# Nanobody replacements against Cas2

The target is the CRISPR-associated endoribonuclease Cas2 from Nanoarchaeota.

Target sequence: MQYKINMYAIVVYDVNVSRQNQIREFLRKYLYHVQRSVFEGEISPSSLYYMKKILQSYIGETDSLIIYVLRDKSCLMDKIVLGEDKDLQIY

Starting nanobody (VHH), numbered sequentially along the chain: QVQLQESGGGLVQAGGSLRLSCKASGIIFSELVMTWYRQAPGKERELVALINPDGNTHTVDSVKGRFTISRDNVQNTVYLEMNNLKPEDTAVYYCNAYDGDRFVEYWGQGTQVTVSS

A model of the two together, with the target as the first chain:
């Protein structure tokens, strides 16, 4: 069986408060929750396609949702985190 | 050589049921995201339901509770069970497959569903 390299996705959204919980709970099935309205992680092309189609059905007229898709995780040269992490103290 | 063939459409009275089938050939079916779309005359094509390789499903609100998508990876077939049909469900129903290995979608020719009152 040939193993395919997963893509890396970053989802950033600005949606009506009435839809925030629905979108957040859905995205947790595929990606890591890294900021209030930011998710990221590795994802297969089929799962990304599926996720995109369902998100399209959730977003409303005034909503904005952006998915950045990188060929793979190695396209992220660095992830620089500033400020405090609840599980870790970072100064 | 990839082919998607829909079947099971027809004329049915309101309140009735139909089961659509879409058989795939020339492709590895178990890895596809399968989707049913429909298009009424003069309207844009709309998504009805989809199922991923893991068996997770999604149906749009207008048909939730009435339509069920399923797949049979042995028979290379996706199904749409349609219950409690309404005249507004009248449309050509299209089978769609997404191949994540090639980043390509495939479409069937469609099957007509007509719901009379």
């Amino acid at each position: 069986m040939q193993y395919k390299i997963n893509m890396y996705a970053i989802v950033v959204y600005d949606v009506n408060v009435s839809r925030q919980n629905q979108i957040r709970e859905f995205l947790r099935k595929y990606l890591y929750h890294v900021q209030r309205s930011v998710f990221e992680g590795e994802i297969s092309p089929s799962s990304l396609y599926y996720m995109k189609k369902i998100l399209q059905s959730y977003i409303g007229e005034t909503d904005s949702l952006i998915i950045y898709v990188l060929r793979d995780k190695s396209c992220l040269m660095d992830k620089i985190v500033l400020g405090e992490d609840k599980d870790l103290q970072i100064y | 050589q990839v082919q998607l063939q829909e079947s099971g459409g027809g004329l049915v009275q309101a309140g009735g049921s139909l089961r659509l089938s879409c058989k795939a050939s020339g492709i590895i079916f178990s890895e596809l995201v399968m989707t049913w779309y429909r298009q009424a005359p003069g309207k844009e094509r709309e998504l009805v339901a989809l199922i991923n390789p893991d068996g997770n499903t999604h149906t749009v609100d207008s048909v939730k509770g009435r339509f069920t998508i399923s797949r049979d990876n042995v028979q290379n077939t996706v199904y749409l069970e349609m219950n409690n049909l309404k005249p507004e469900d009248t449309a050509v129903y299209y089978c769609n497959a997404y191949d994540g290995d090639r980043f390509v979608e495939y479409w069937g020719q469609g099957t007509q569903v007509t719901v009379s009152s």

All structures here are predicted, and every outcome is computed from the modelled interface rather than measured.

## Design 1: L50->V/G100->M

L50->V/G100->M is computed to be strongly unfavorable against the starting nanobody, which remains the template, the best design so far. In the template, binder L50 in CDR2 rests against target Y50 and K53, while binder G100 in CDR3 grazes target P45 and S46. The variant cannot be placed reliably. Valine may be too short, or methionine too bulky for the glycine site.

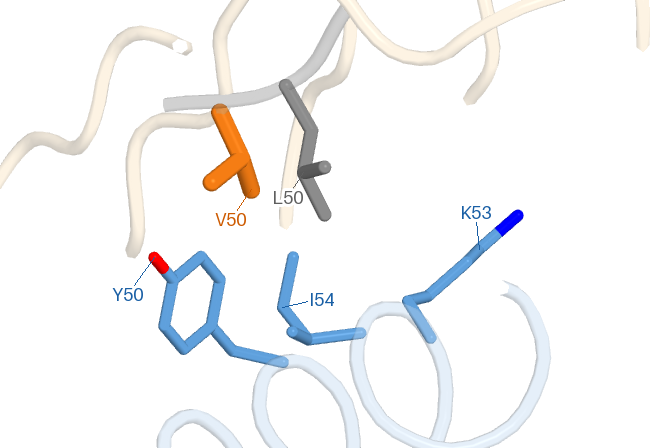
Binder L50->V beside target Y50, K53 and I54, with the old side chain gray, the new one orange and target residues blue. Throughout, dashed lines are the polar contacts of just the one model drawn; the description keeps to bonds found in a majority of the models.

## Design 2: L50->I

On its own, L50->I is computed to be favorable, and this design becomes the template. Isoleucine lies against target Y50 and K53 just as leucine does, so the contacts do not explain the gain. Its earlier branching may fit better against the aromatic ring and the lysine's nonpolar stem.

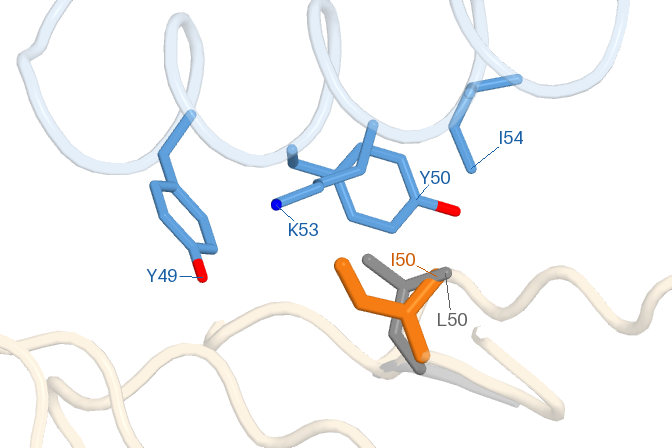
Binder L50->I with target Y49, Y50, K53 and I54.

## Design 3: V33->Y/N96->I/G100->Y

The computed effect of V33->Y/N96->I/G100->Y is highly unfavorable, and the template stays. Binder V33 in CDR1 originally sits against target S46 and Y49, binder N96 in CDR3 hydrogen-bonds to that tyrosine, and binder G100 skims target P45 and S46. No dependable pose emerges afterward. Isoleucine cannot supply a side-chain hydrogen bond, and the added rings may crowd the target helix.

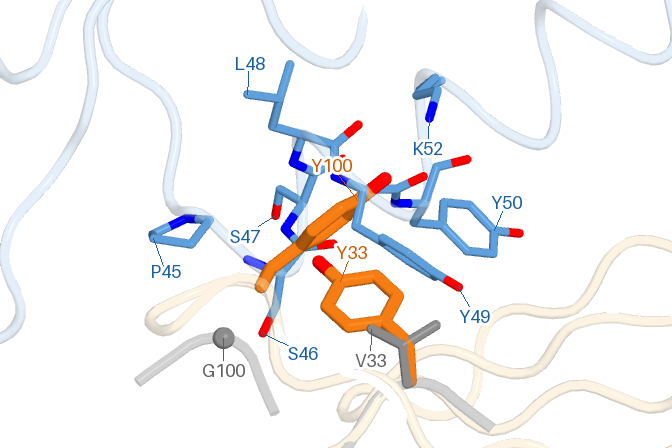
Binder V33->Y/G100->Y, laid onto the template's pose, with target P45, S46, S47, L48, Y49, Y50 and K52.

## Design 4: H58->F

H58->F is computed to be strongly unfavorable and is not kept. Binder H58 in CDR2 leans on target I54 and Y58 and hydrogen-bonds to target S57. With phenylalanine, the nanobody's placement is uncertain. The new ring lacks histidine's nitrogens, which suggests that the polar contact matters in this particular template.

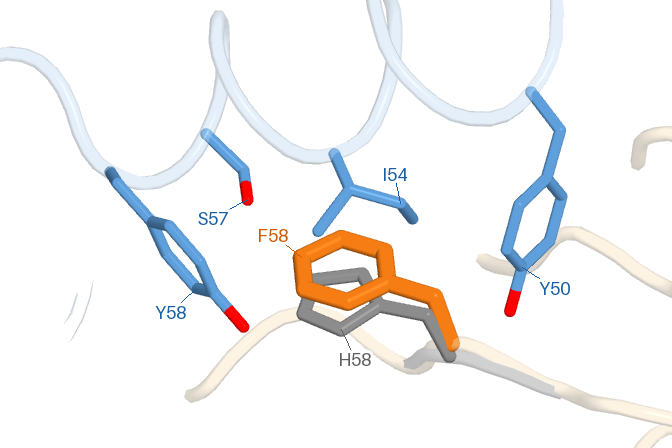
Binder H58->F, superimposed on the template's pose, with target Y50, I54, S57 and Y58.

## Design 5: I50->L/P53->D

Together, I50->L/P53->D is computed to be unfavorable, leaving the template in place. Leucine still meets target Y50 and K53, but it undoes the gain of design 2. Binder P53 in CDR2 nestles against target S46, which aspartate only brushes. The reversal could account for the result, so any cost of aspartate remains unresolved.

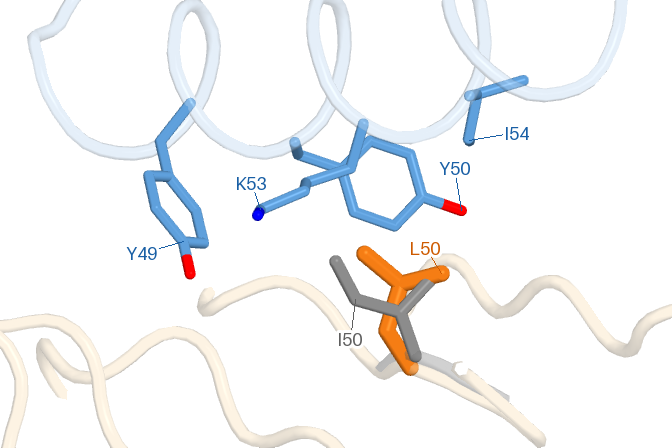
Binder I50->L near target Y49, Y50, K53 and I54.

## Design 6: E31->R/N96->L/D101->S

E31->R/N96->L/D101->S is computed to be roughly neutral and is not adopted. Binder E31 in CDR1 grazes target K4 and S46, and arginine grazes only the latter. Neither residue at binder position 101 holds a steady contact. Leucine at binder position 96 trades the hydrogen bond to target Y49 for a faint touch, and the binder's framework L47 loses contact with target K53. These interactions appear dispensable here, unless the replacements offset one another.

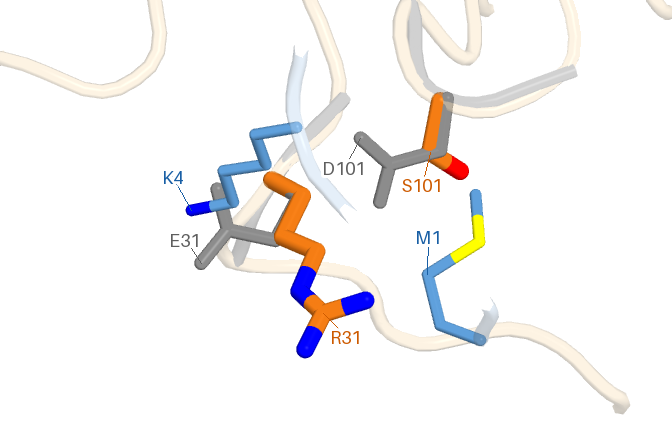
Binder E31->R/D101->S with target M1 and K4.

## Design 7: E31->I/I50->L/N56->I

For E31->I/I50->L/N56->I, the computed outcome is very unfavorable, so the template holds. Beforehand, binder E31 is peripheral, binder I50 meets target Y50 and K53, and binder N56 in CDR2 lies against target Y50. The variant has no trustworthy pose. The loss exceeds what leucine alone would suggest, perhaps because a branched, nonpolar side chain suits binder position 56 poorly.

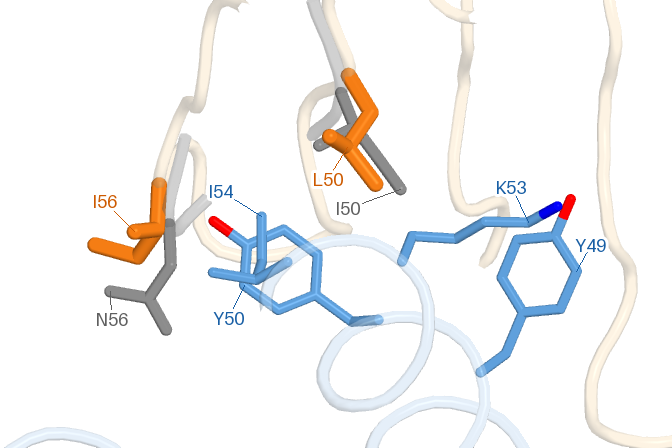
Binder I50->L/N56->I beside target Y49, Y50, K53 and I54.

## Design 8: E31->I/T57->P

E31->I/T57->P is computed to be favorable, and both replacements enter the template. Binder I31 keeps glutamate's light touch on target S46 but not on K4. In CDR2, the backbone hydrogen bond from binder T57 to target Y50 gives way to a glancing proline contact, while binder N56 gains a backbone hydrogen bond to that tyrosine. Proline restricts the backbone and may settle the loop in a useful shape, though neither replacement is tested alone.

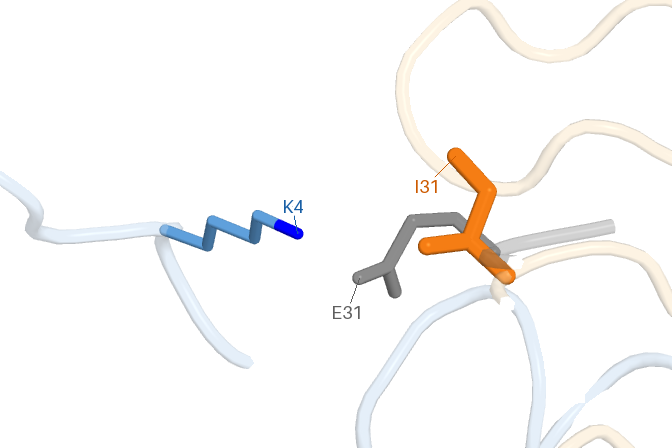
Binder E31->I with target K4.

## Design 9: Y98->D

The single replacement Y98->D is computed to be strongly unfavorable and is dropped. Binder Y98 in CDR3 rests on target Y49, and with aspartate no reliable complex is predicted. A short, charged side chain probably cannot replace the broad surface that one tyrosine offers another, and it is costly to shield from water.

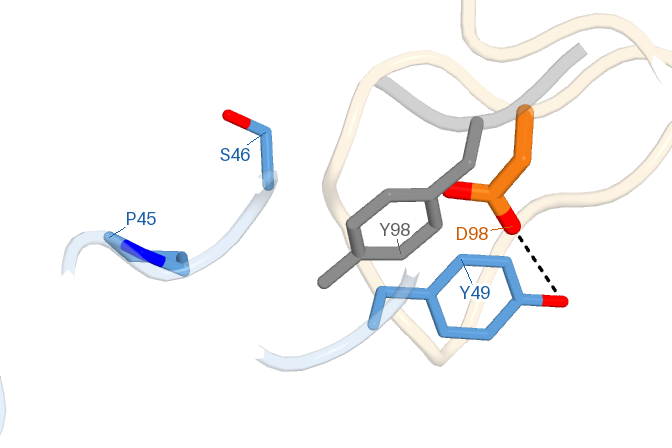
Binder Y98->D near target P45, S46 and Y49.

## Design 10: I50->F/Y98->H

I50->F/Y98->H is computed to be highly unfavorable, and the template is retained. There, binder I50 fits against target Y50, K53 and I54, and binder Y98 against target Y49. The new contacts are too uncertain to read. Phenylalanine may overfill the isoleucine site, while the smaller, more polar histidine may cover target Y49 less well.

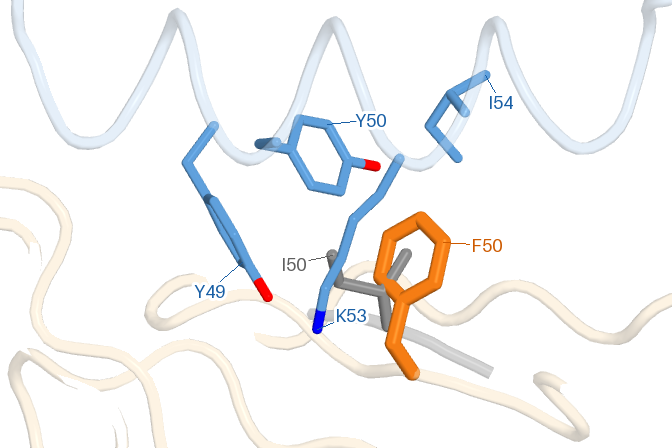
Binder I50->F with target Y49, Y50, K53 and I54.

## Design 11: N52->L/G100->L

With N52->L/G100->L, the design is computed to be very unfavorable, and neither replacement carries forward. Binder N52 in CDR2 originally lies against target Y50, and binder G100 just reaches target P45 and S46. The variant finds no convincing placement. Every design that enlarges binder G100 fares badly, hinting at tight space or a need for glycine's flexibility, but each also contains other replacements.

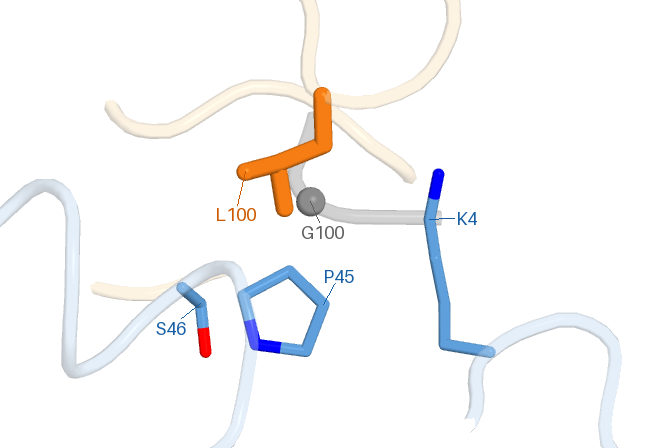
Binder G100->L beside target K4, P45 and S46.

## Design 12: I51->T/N56->E

I51->T/N56->E is computed to be essentially neutral, so the template is unchanged. Binder position 51 only skims target Y50 with either residue. Binder E56 keeps asparagine's backbone hydrogen bond to target Y50, packs against that residue and adds a salt bridge to target K29. The added contacts bring no net gain, possibly because threonine or the cost of desolvating the charges cancels it.

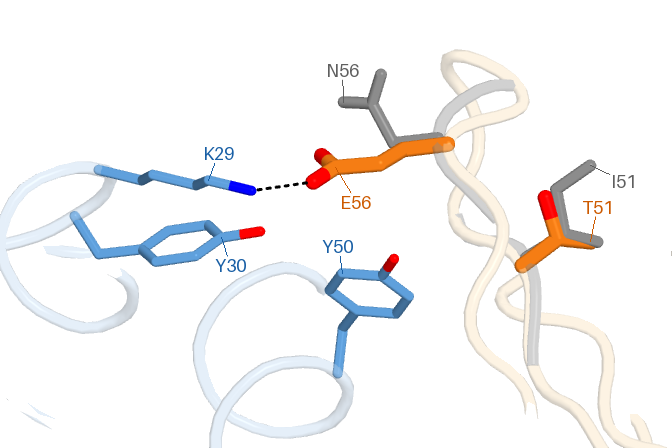
Binder I51->T/N56->E with target K29, Y30 and Y50.

## Design 13: D54->E/N56->E/H58->F

D54->E/N56->E/H58->F is computed to be favorable and becomes the template. Binder position 54 has no stable target contact before or after. Binder E56 again adds the salt bridge to target K29 and packing against target Y50. Binder F58 gives up histidine's hydrogen bond and lies across target I54, S57 and Y58, while binder L47 loses contact with target K53.

The same phenylalanine is strongly unfavorable in design 4, so its effect appears to depend on context. Binder E56 and P57 may hold CDR2 well enough to make the hydrogen bond unnecessary, but no single replacement can be credited.

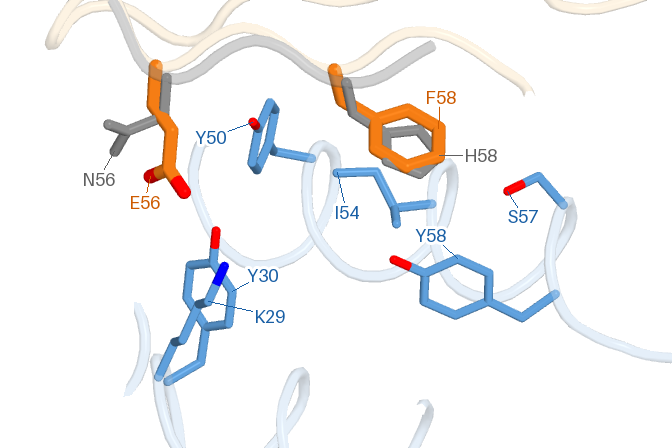
Binder N56->E/H58->F with target K29, Y30, Y50, I54, S57 and Y58.

## Design 14: V33->Q/Y98->L/F103->M

The computed result of V33->Q/Y98->L/F103->M is strongly unfavorable, and the template stands. The nanobody adopts a different pose. Binder position 33 exchanges packing against target S46 and Y49 for a hydrogen bond to the S46 backbone. Binder position 98 shifts from target Y49 to Y50, and binder position 103 in CDR3 moves from target M7 and P45 to K29 and Y30. The original valine and rings probably help set the orientation together.

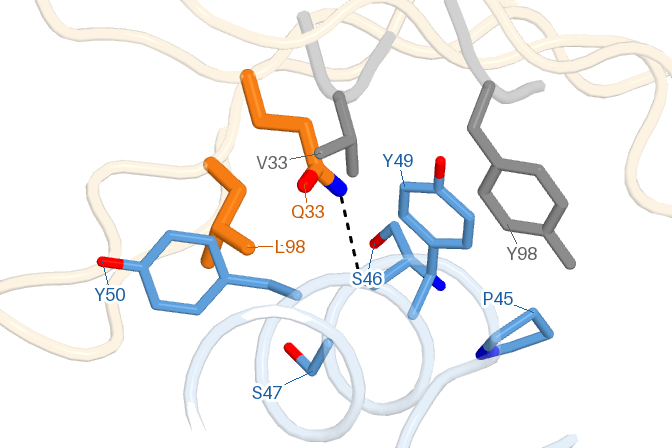
Binder V33->Q/Y98->L near target P45, S46, S47, Y49 and Y50.

## Design 15: I50->L/E56->D/F58->H

I50->L/E56->D/F58->H is computed to be unfavorable and is set aside. Leucine keeps isoleucine's contacts with target Y50, K53 and I54. Binder D56 retains the backbone hydrogen bond to target Y50 but loses the packing there and the salt bridge to target K29, presumably through shorter reach. Binder H58 regains its hydrogen bond to target S57, and binder L47 again meets target K53, yet these do not make up the loss.

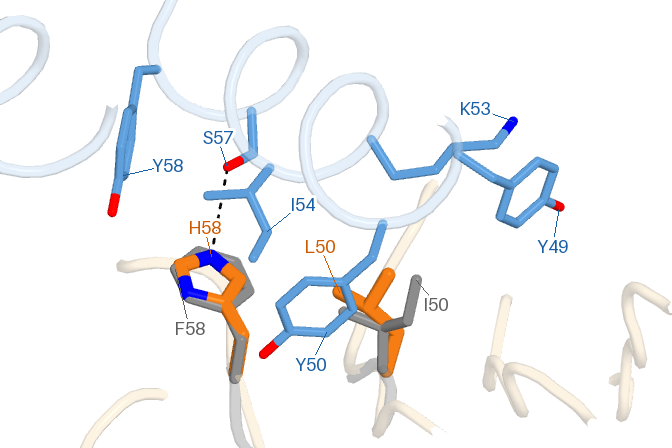
Binder I50->L/F58->H with target Y49, Y50, K53, I54, S57 and Y58.

## Design 16: N52->Q/E105->K

N52->Q/E105->K is computed to be highly unfavorable, and the template remains. In it, binder N52 contacts target Y50, while binder E105 in CDR3 both hydrogen-bonds to target Y49 and rests against it. The variant cannot be positioned with confidence. Lysine's side chain cannot accept that hydrogen bond and may be repelled by target K53, while glutamine may be too long for its site.

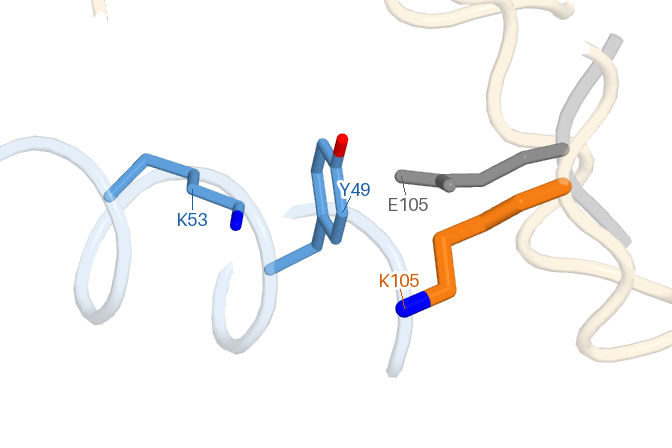
Binder E105->K beside target Y49 and K53.

## The resulting nanobody

Design 13 is the best overall and is computed to be far more favorable than the start. It carries E31->I/L50->I/D54->E/N56->E/T57->P/H58->F, and its interface is predicted with confidence.

Final sequence: QVQLQESGGGLVQAGGSLRLSCKASGIIFSILVMTWYRQAPGKERELVAIINPEGEPFTVDSVKGRFTISRDNVQNTVYLEMNNLKPEDTAVYYCNAYDGDRFVEYWGQGTQVTVSS

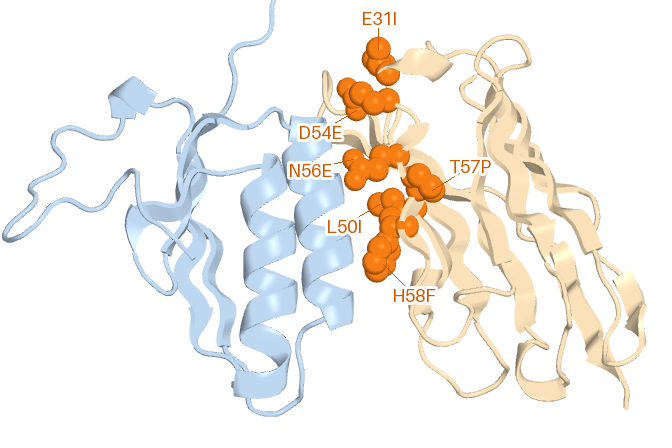
The whole final complex, with the target pale blue, the binder pale orange and side chains that differ from the start as orange spheres.

## What the predictions favor against Cas2

The predictions favor a binder that covers the target's helical face from S46 to Y58. In CDR2, binder position 50 does best with isoleucine against target Y50, K53 and I54, the only gain traced to a single replacement. Binder N52 and E56 also meet target Y50, and the long acidic side chain reaches target K29. An aromatic ring at binder position 58 covers target I54 and Y58, with phenylalanine favored only alongside the other replacements, including binder E56 and P57.

Around target Y49, the favored binder keeps a compact V33, an aromatic Y98 and a hydrogen-bond acceptor at E105, while its N96 appears more tolerant. Binder F103 covers target M7 and P45, and the binder's framework Y37, never varied, hydrogen-bonds to target K53.

On the binder, the predictions argue against aspartate at 98 and against introducing F58 without supporting replacements. Less certainly, because the replacements come in combinations, they disfavor larger residues at 33, 52 and 100, valine or phenylalanine at 50, isoleucine or aspartate at 56, loss of the rings at 98 and 103, and a positive charge at 105.